Substitutions in a minibinder against L-threonylcarbamoyladenylate synthase

The target is L-threonylcarbamoyladenylate synthase from Bacteroidota.

Target sequence: MLKILTQKNFLKTSLMPTKVYSKKLLSKELNTLIDDLNNGGIIIYPTETIWAIGCKSTLKKSVERIYSIKNRSETSPFINIIDSYLNISKYVHNIDSEIIRIAREIDNPPTVIYPNCKKEFNYLSNAKNEIAFRVTPNKQIIEIINELNAPLISTSANISGDDFPTDFNNISSSILNAVDVILKFEIESSGKPSSIMKIKNGEIEYLRK

Starting binder: MEEIRKYLKKNADEDDAEEILEYIEKAKKKPPKQRKEKAEIAIDYLRDQGLANERIFERIREVLK

Predicted starting complex, target first:
């Protein structure tokens, strides 16, 4: 395929077919997925909790697209999935390593709310300038995030207000038709959303258990 | 890399040492701009833990240069 044709065809045809990856195809074509994400692609992917819609977190327009797809208020920030606790400092000022130490020891990886989100990422934060991260244990998702060198947005694969899907087959056609990429394979999963917490002065404050 | 490993094994709690070493090893495989960024991330993490050692910080920068 011609280099110009591939890029121009994607831009010229707003109805490019959704690309579906098996685990085997993903292992062979990771760079294609990374290119799609870098260009603002919206994906459906499995997580260690539930099926998610995501994009490269550092692309503000892509994040805004997900709010539109979900019919969700931008006052309700998404969770960011990341590959290492150390990389969180790219997005927040003055991270407290005690938060990391406590979060790392929790059996089911929690979503932790961090204060002091950096200004350039405030579209990812709430009104208090707080940003949510979960460090994923899944090696395939870690590899994607590591190659992307940025977090993935994670939000349930449903229209806001609807029940989250229990499996892939329950994801609505409106969601499936709105995304650019589907990572269609199973990973080990709890089947329920993560806990959400703040950690302050060594104490856990649960927002969701 | 041996000097960094020896320092962390002696001075950091085992889980922190393992995570920092793995972070540095993964960073070695990245393009130069990312290596430089990740070196400073690791150094800032160590500094926050009270493990401020400028010789070790220089070694981290050198390994990821």
């Amino acid at each position: 395929m011609l280099k110009i044709l591939t890029q121009k065809n994607f831009l010229k045809t707003s109805l490019m077919p959704t690309k579906v990856y098996s685990k085997k195809l993903l292992s062979k074509e990771l760079n294609t997925l990374i290119d799609d994400l870098n260009n603002g692609g919206i994906i459906i992917y499995p997580t260690e909790t539930i099926w998610a819609i995501g994009c490269k977190s550092t692309l503000k327009k892509s994040v805004e697209r997900i709010y539109s797809i979900k019919n969700r208020s931008e006052t309700s920030p998404f969770i960011n999935i990341i590959d290492s606790y150390l990389n969180i400092s790219k997005y927040v000022h003055n991270i407290d390593s005690e938060i990391i130490r406590i979060a790392r020891e929790i059996d089911n990886p929690p979503t932790v709310i961090y204060p002091n989100c950096k200004k350039e990422f405030n579209y990812l934060s709430n009104a208090k300038n707080e940003i949510a991260f979960r460090v994923t244990p899944n090696k395939q998702i870690i590899e994607i995030i590591n190659e992307l060198n940025a977090p993935l947005i994670s939000t349930s694969a449903n229209i806001s207000g609807d029940d989250f899907p229990t499996d892939f087959n329950n994801i609505s056609s409106s969601i499936l038709n709105a995304v650019d990429v589907i990572l269609k394979f199973e990973i080990e999963s709890s089947g329920k959303p993560s806990s959400i917490m703040k950690i302050k002065n060594g104490e856990i404050e649960y927002l969701r258990k | 890399m041996e000097e960094i490993r020896k320092y962390l094994k002696k001075n950091a709690d085992e889980d922190d040492a393992e995570e920092i070493l793995e972070y540095i090893e993964k960073a070695k495989k990245k393009p130069p701009k990312q290596r430089k960024e990740k070196a400073e991330i690791a150094i800032d993490y160590l500094r926050d833990q009270g493990l401020a050692n400028e010789r070790i910080f220089e070694r981290i920068r050198e390994v990821l240069k």

All structures are computed, and whether a substitution strengthens, weakens or preserves binding is predicted rather than measured.

Design 1 modifies the starting binder, the first baseline, through glutamine 34 to arginine, and predicted affinity falls. Gln34, in helix 3, rests against the target's Asn149. The arginine variant has no reliable placement on the target, so the contacts cannot show why the longer, charged side chain fares worse.

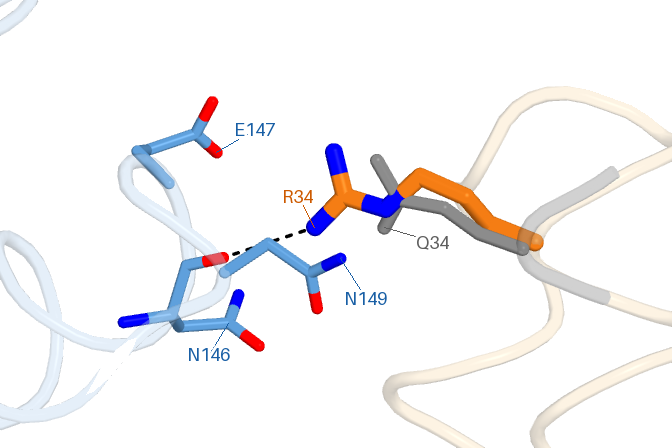
Glutamine 34 to arginine near the target's Asn146, Glu147 and Asn149, with the old side chain gray, the new one orange and target residues blue. Here and below, any dashes link polar atoms that lie close in one sampled model; the text counts only contacts that most of the models share.

Design 2 tries tyrosine 23 to phenylalanine and glutamate 37 to leucine, and the predicted result is a large loss of binding. Tyr23, in helix 2, lies against the target's Leu86 and Asn87 and hydrogen-bonds to Asn87, while Glu37, in helix 3, grazes the target's Lys90. The variant does not dock convincingly. Losing the tyrosine hydroxyl or the acid near Lys90 could be responsible.

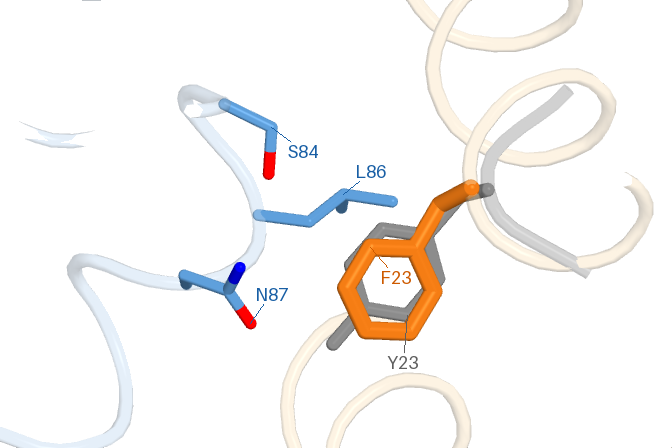
Tyrosine 23 to phenylalanine, with the target's Ser84, Leu86 and Asn87.

With aspartate 48 to asparagine, design 3 likely ranks above the baseline. Asp48, in helix 3, hydrogen-bonds to the target's Ser97, including its backbone. Asn48 bonds to the backbone of Ile95 instead, perhaps because an amide can donate hydrogen bonds as well as accept them. The binder's Glu19 also gains bonds to the target's Ser84 and Tyr85 backbone. This becomes the baseline.

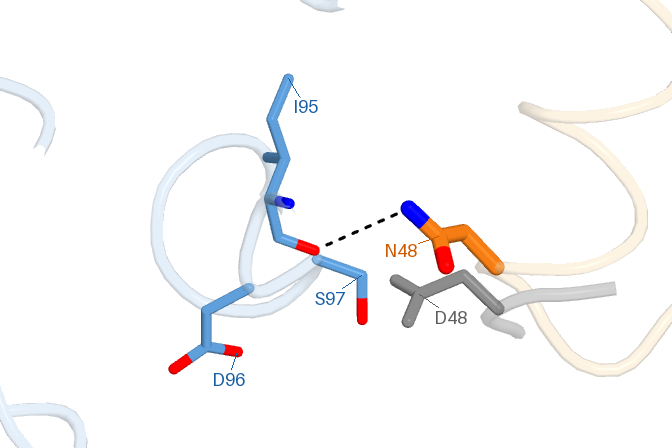
Aspartate 48 to asparagine, with the target's Ile95, Asp96 and Ser97.

Design 4 combines glutamate 19 to arginine, alanine 42 to glutamine and tyrosine 45 to aspartate, and is predicted to underperform the baseline badly. Beforehand, all three positions meet the target's Leu86, Ala42 only lightly. Glu19, in helix 2, also forms a salt bridge with the target's Arg104, to which Tyr45, in helix 3, hydrogen-bonds. No dependable complex emerges. Placing a positive charge near Arg104 and trading a ring for an acid beside Leu86 are both plausible costs.

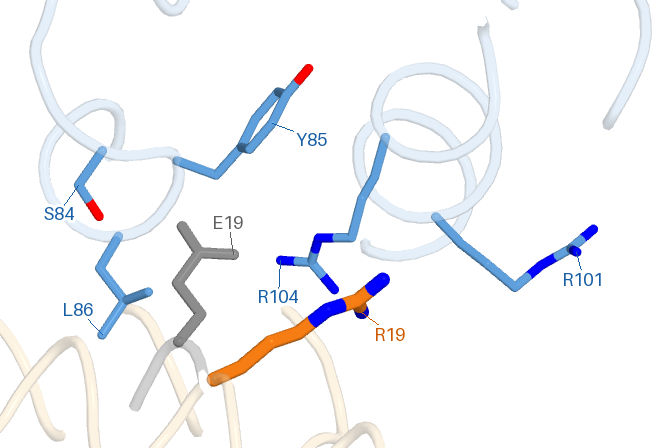
Glutamate 19 to arginine, laid onto the earlier pose, with the target's Ser84, Tyr85, Leu86, Arg101 and Arg104.

With lysine 26 to glutamate and lysine 38 to isoleucine, design 5 appears in the model to bind far less tightly. Lys26, in helix 2, only brushes the target's Ile142 and Asn146. Lys38, in helix 3, hydrogen-bonds to the target's Asn149, which an isoleucine side chain cannot do. That may matter, but the variant's position is uncertain and neither substitution is tested alone.

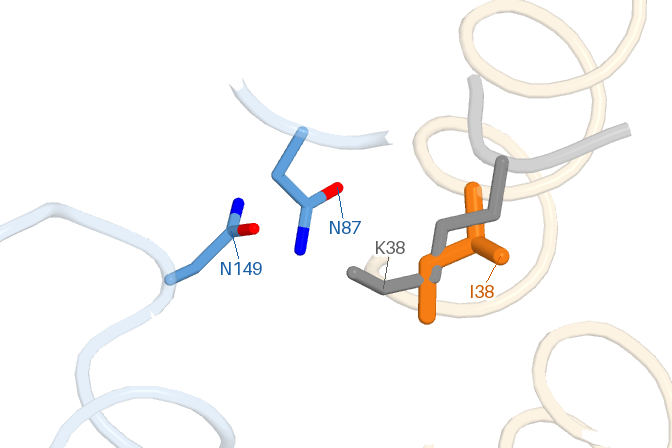
Lysine 38 to isoleucine, with the target's Asn87 and Asn149.

Design 6 introduces lysine 30 to arginine and tyrosine 45 to phenylalanine, and predicted affinity rises. In the binder's loop, Arg30 keeps the lysine's salt bridge to the target's Glu147, lies against Asn146 and Glu147, and hydrogen-bonds to both backbones, as suits a broad guanidinium group. Phe45 loses the bond to the target's Arg104 but stays on Leu86, suggesting that the hydroxyl is dispensable.

Elsewhere, the binder's Asp16 and Glu37 gain salt bridges to the target's Arg101 and Lys90, respectively, while the hydrogen bonds gained in design 3 disappear. Both substitutions carry forward.

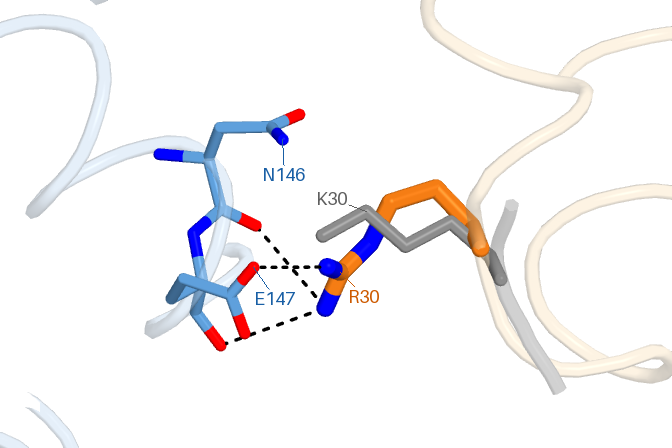
Lysine 30 to arginine, with the target's Asn146 and Glu147.

Design 7 takes on glutamate 19 to alanine and isoleucine 20 to threonine, and predicted binding improves. Glu19 lies against the target's Tyr85 and Leu86 and pairs with Arg104, whereas Ala19 merely grazes Leu86. Its helix 2 neighbor at position 20 touches Leu86 lightly before and after. These contacts do not explain the gain, though the salt bridge is evidently expendable. This is the new baseline.

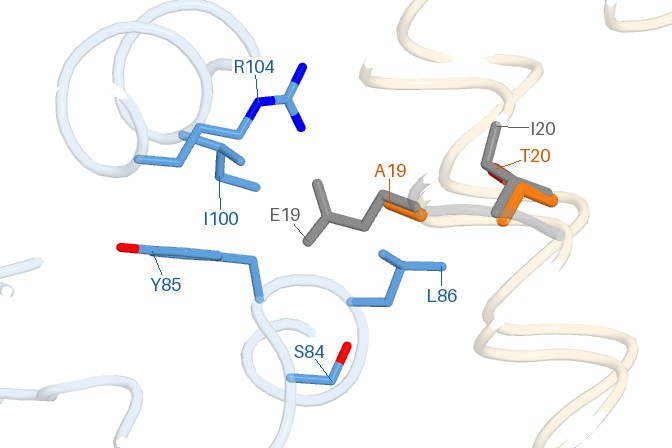
Glutamate 19 to alanine and isoleucine 20 to threonine, with the target's Ser84, Tyr85, Leu86, Ile100 and Arg104.

With glutamine 34 to arginine, now on the updated binder, design 8 likely ranks far below the baseline. Gln34 again starts against the target's Asn149, and again the arginine variant finds no trustworthy binding position, leaving the cause unclear.

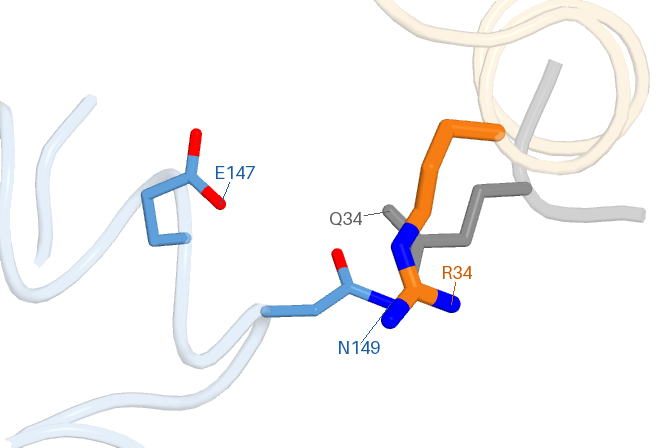
Glutamine 34 to arginine, with the target's Glu147 and Asn149.

Design 9 combines aspartate 15 to alanine, glutamine 34 to arginine and asparagine 48 to glutamate, and is predicted to outperform the baseline. Asp15, in helix 2, sits near the like-charged Glu105 of the target. Ala15 removes that repulsion and nestles against Ile100 and Arg101. Where Asn48 only skims the target's Ile95 and Ser97, the longer Glu48 hydrogen-bonds to His93 and the Asn94 backbone. Arg34 keeps the contact with Asn149.

The binder also shifts. Its Asp13 and Asp16 give up salt bridges to target arginines and meet Ser97, and its Thr20 settles on Leu86. The shift may be what accommodates Arg34, which twice fared worse alone. All three substitutions are kept, with none individually credited.

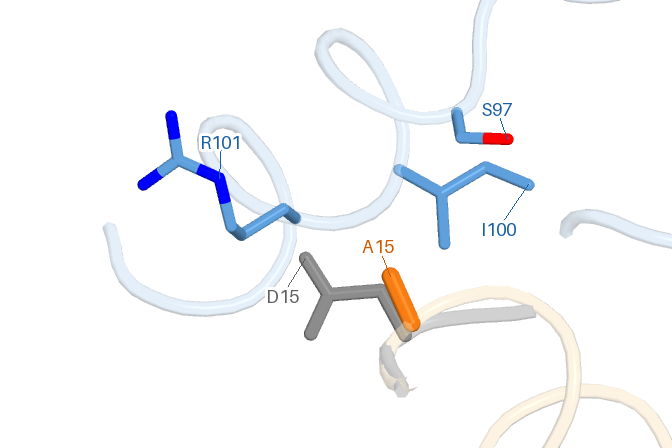
Aspartate 15 to alanine, with the old binder laid onto the new pose beside the target's Ser97, Ile100 and Arg101.

With alanine 19 to glutamate and lysine 38 to valine, design 10 appears by prediction to bind much less tightly. Ala19 sits lightly against the target's Leu86, Ile100 and Arg104, and Lys38 now hydrogen-bonds to Asn146. The variant has no credible docking. Glutamate, tolerated earlier, may crowd the shifted interface, or valine's inability to make the lysine's bond may matter, echoing design 5.

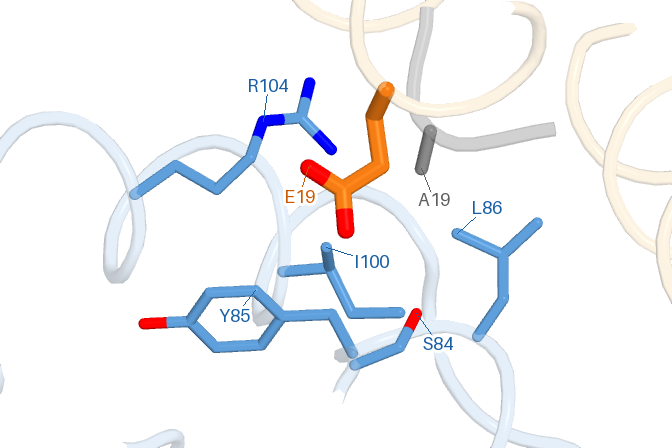
Alanine 19 to glutamate, with the target's Ser84, Tyr85, Leu86, Ile100 and Arg104.

Design 11 brings tyrosine 23 to arginine and glutamate 48 to glutamine, and predicted affinity falls sharply. Tyr23 covers the target's Ser84, Leu86 and Asn87 and bonds to Asn87, while Glu48 bonds to His93 and Asn94. The new complex is too uncertain to read. Since an amide at 48 was acceptable earlier, losing the tyrosine seems the likelier cost, though this is not isolated.

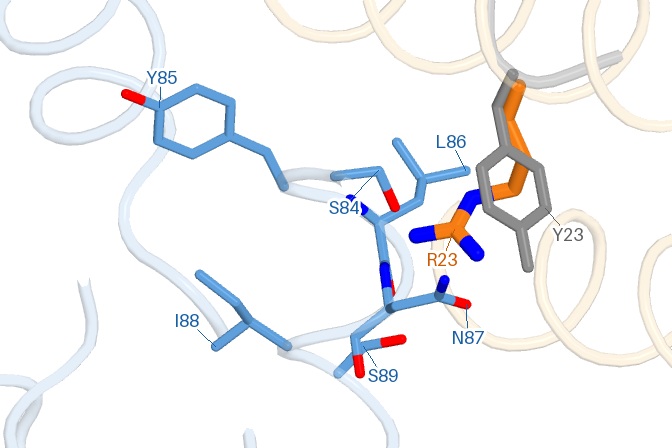
Tyrosine 23 to arginine, laid onto the earlier pose, with the target's Ser84, Tyr85, Leu86, Asn87, Ile88 and Ser89.

Design 12 takes on aspartate 13 to proline and isoleucine 41 to valine, and the result is better predicted binding. Pro13, in a loop, meets the target's Ser97 as the aspartate does, and Val41, in helix 3, likewise stays against the target's Lys90. The unchanged contacts offer no explanation, although proline may stiffen the loop. This becomes the baseline.

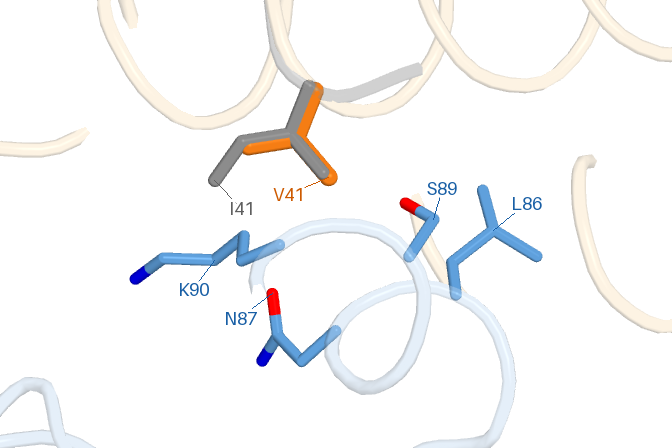
Isoleucine 41 to valine, with the target's Leu86, Asn87, Ser89 and Lys90.

With arginine 34 to leucine and valine 41 to isoleucine, design 13 likely ranks below the baseline. By now Arg34 forms a salt bridge with the target's Glu147, bonds to the Asn146 backbone and rests on Asn149. Leu34 makes no lasting contact, while Ile41 still meets Lys90. The lost polar contacts probably count in this pose, but the return to isoleucine may contribute.

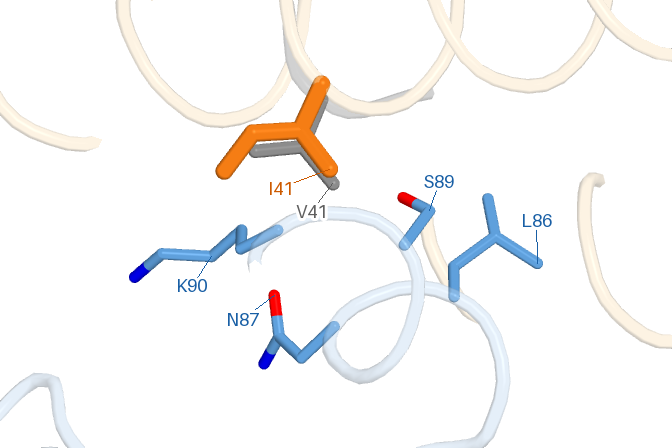
Valine 41 to isoleucine, with the target's Leu86, Asn87, Ser89 and Lys90.

Design 14 pairs glutamate 18 to proline with phenylalanine 45 to leucine, and is predicted to fall far short of the baseline. Glu18 forms a salt bridge with the target's Arg104, and Phe45 spans its Leu86, Ser89 and Ile100. The variant cannot be placed with confidence. Proline removes the charge and may distort helix 2, and leucine may cover the patch less fully than a ring.

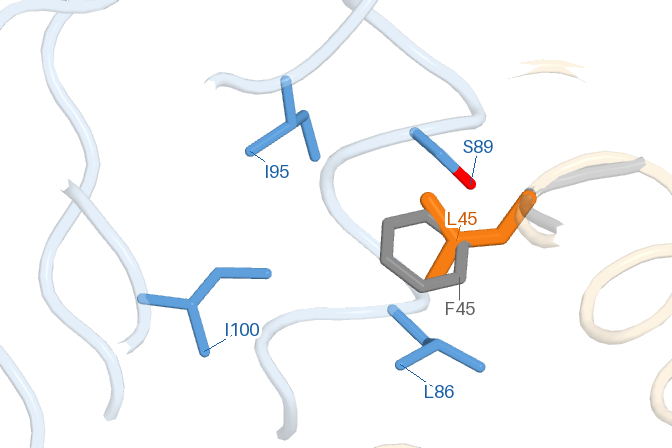
Phenylalanine 45 to leucine, laid onto the earlier pose, with the target's Leu86, Ser89, Ile95 and Ile100.

With lysine 6 to arginine and proline 31 to serine, design 15 appears in the model to bind about as tightly. Neither position, in helix 1 and a loop respectively, holds a steady contact before or after, which probably explains the tie. The binder's Arg34 gains a bond to the target's Glu147 backbone, and its Glu37 loses the salt bridge to Lys90. The baseline stays.

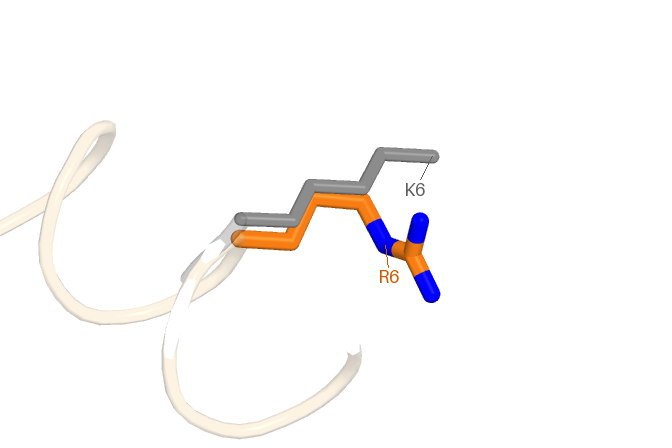
Lysine 6 to arginine, with no target residue close enough to draw.

Design 12 is the best overall, with a confidently modelled interface and far better predicted binding than the start.

Final binder: MEEIRKYLKKNAPEADAEATLEYIEKAKKRPPKRRKEKAEVAIDFLREQGLANERIFERIREVLK

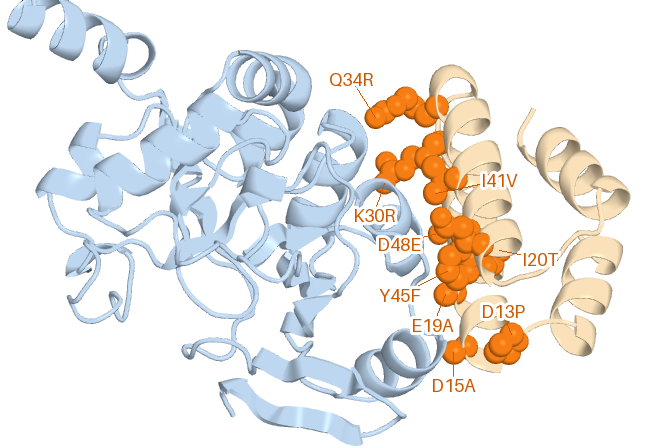
The final complex, with the target pale blue, the binder pale orange and side chains that differ from the start as orange spheres.

Although most evidence comes from combined substitutions, the predictions favor two aromatic binder residues around the target's Leu86: Phe45, which also reaches Ile100, and Tyr23, which bonds to Asn87. They favor small side chains at binder positions 15, 19 and 20, with Pro13 beside the target's Ser97 and Val41 against its Lys90.

Around this center, the favored binder offers Glu18 and Glu22 to the target's Arg104, Glu37 to Lys90, and hydrogen bonds from Asp16, Glu48 and Gln49 to the stretch from Asn94 to Ser97. Its Arg30, Arg34 and Lys38 serve the acidic and polar residues from Glu143 to Asn149, though Arg34 is favored only in the company it arrived with. The predictions argue against replacing Tyr23, losing the ring at 45, putting aliphatic residues at 34, 37 or 38, adding arginine at 19, or placing proline at 18 within helix 2.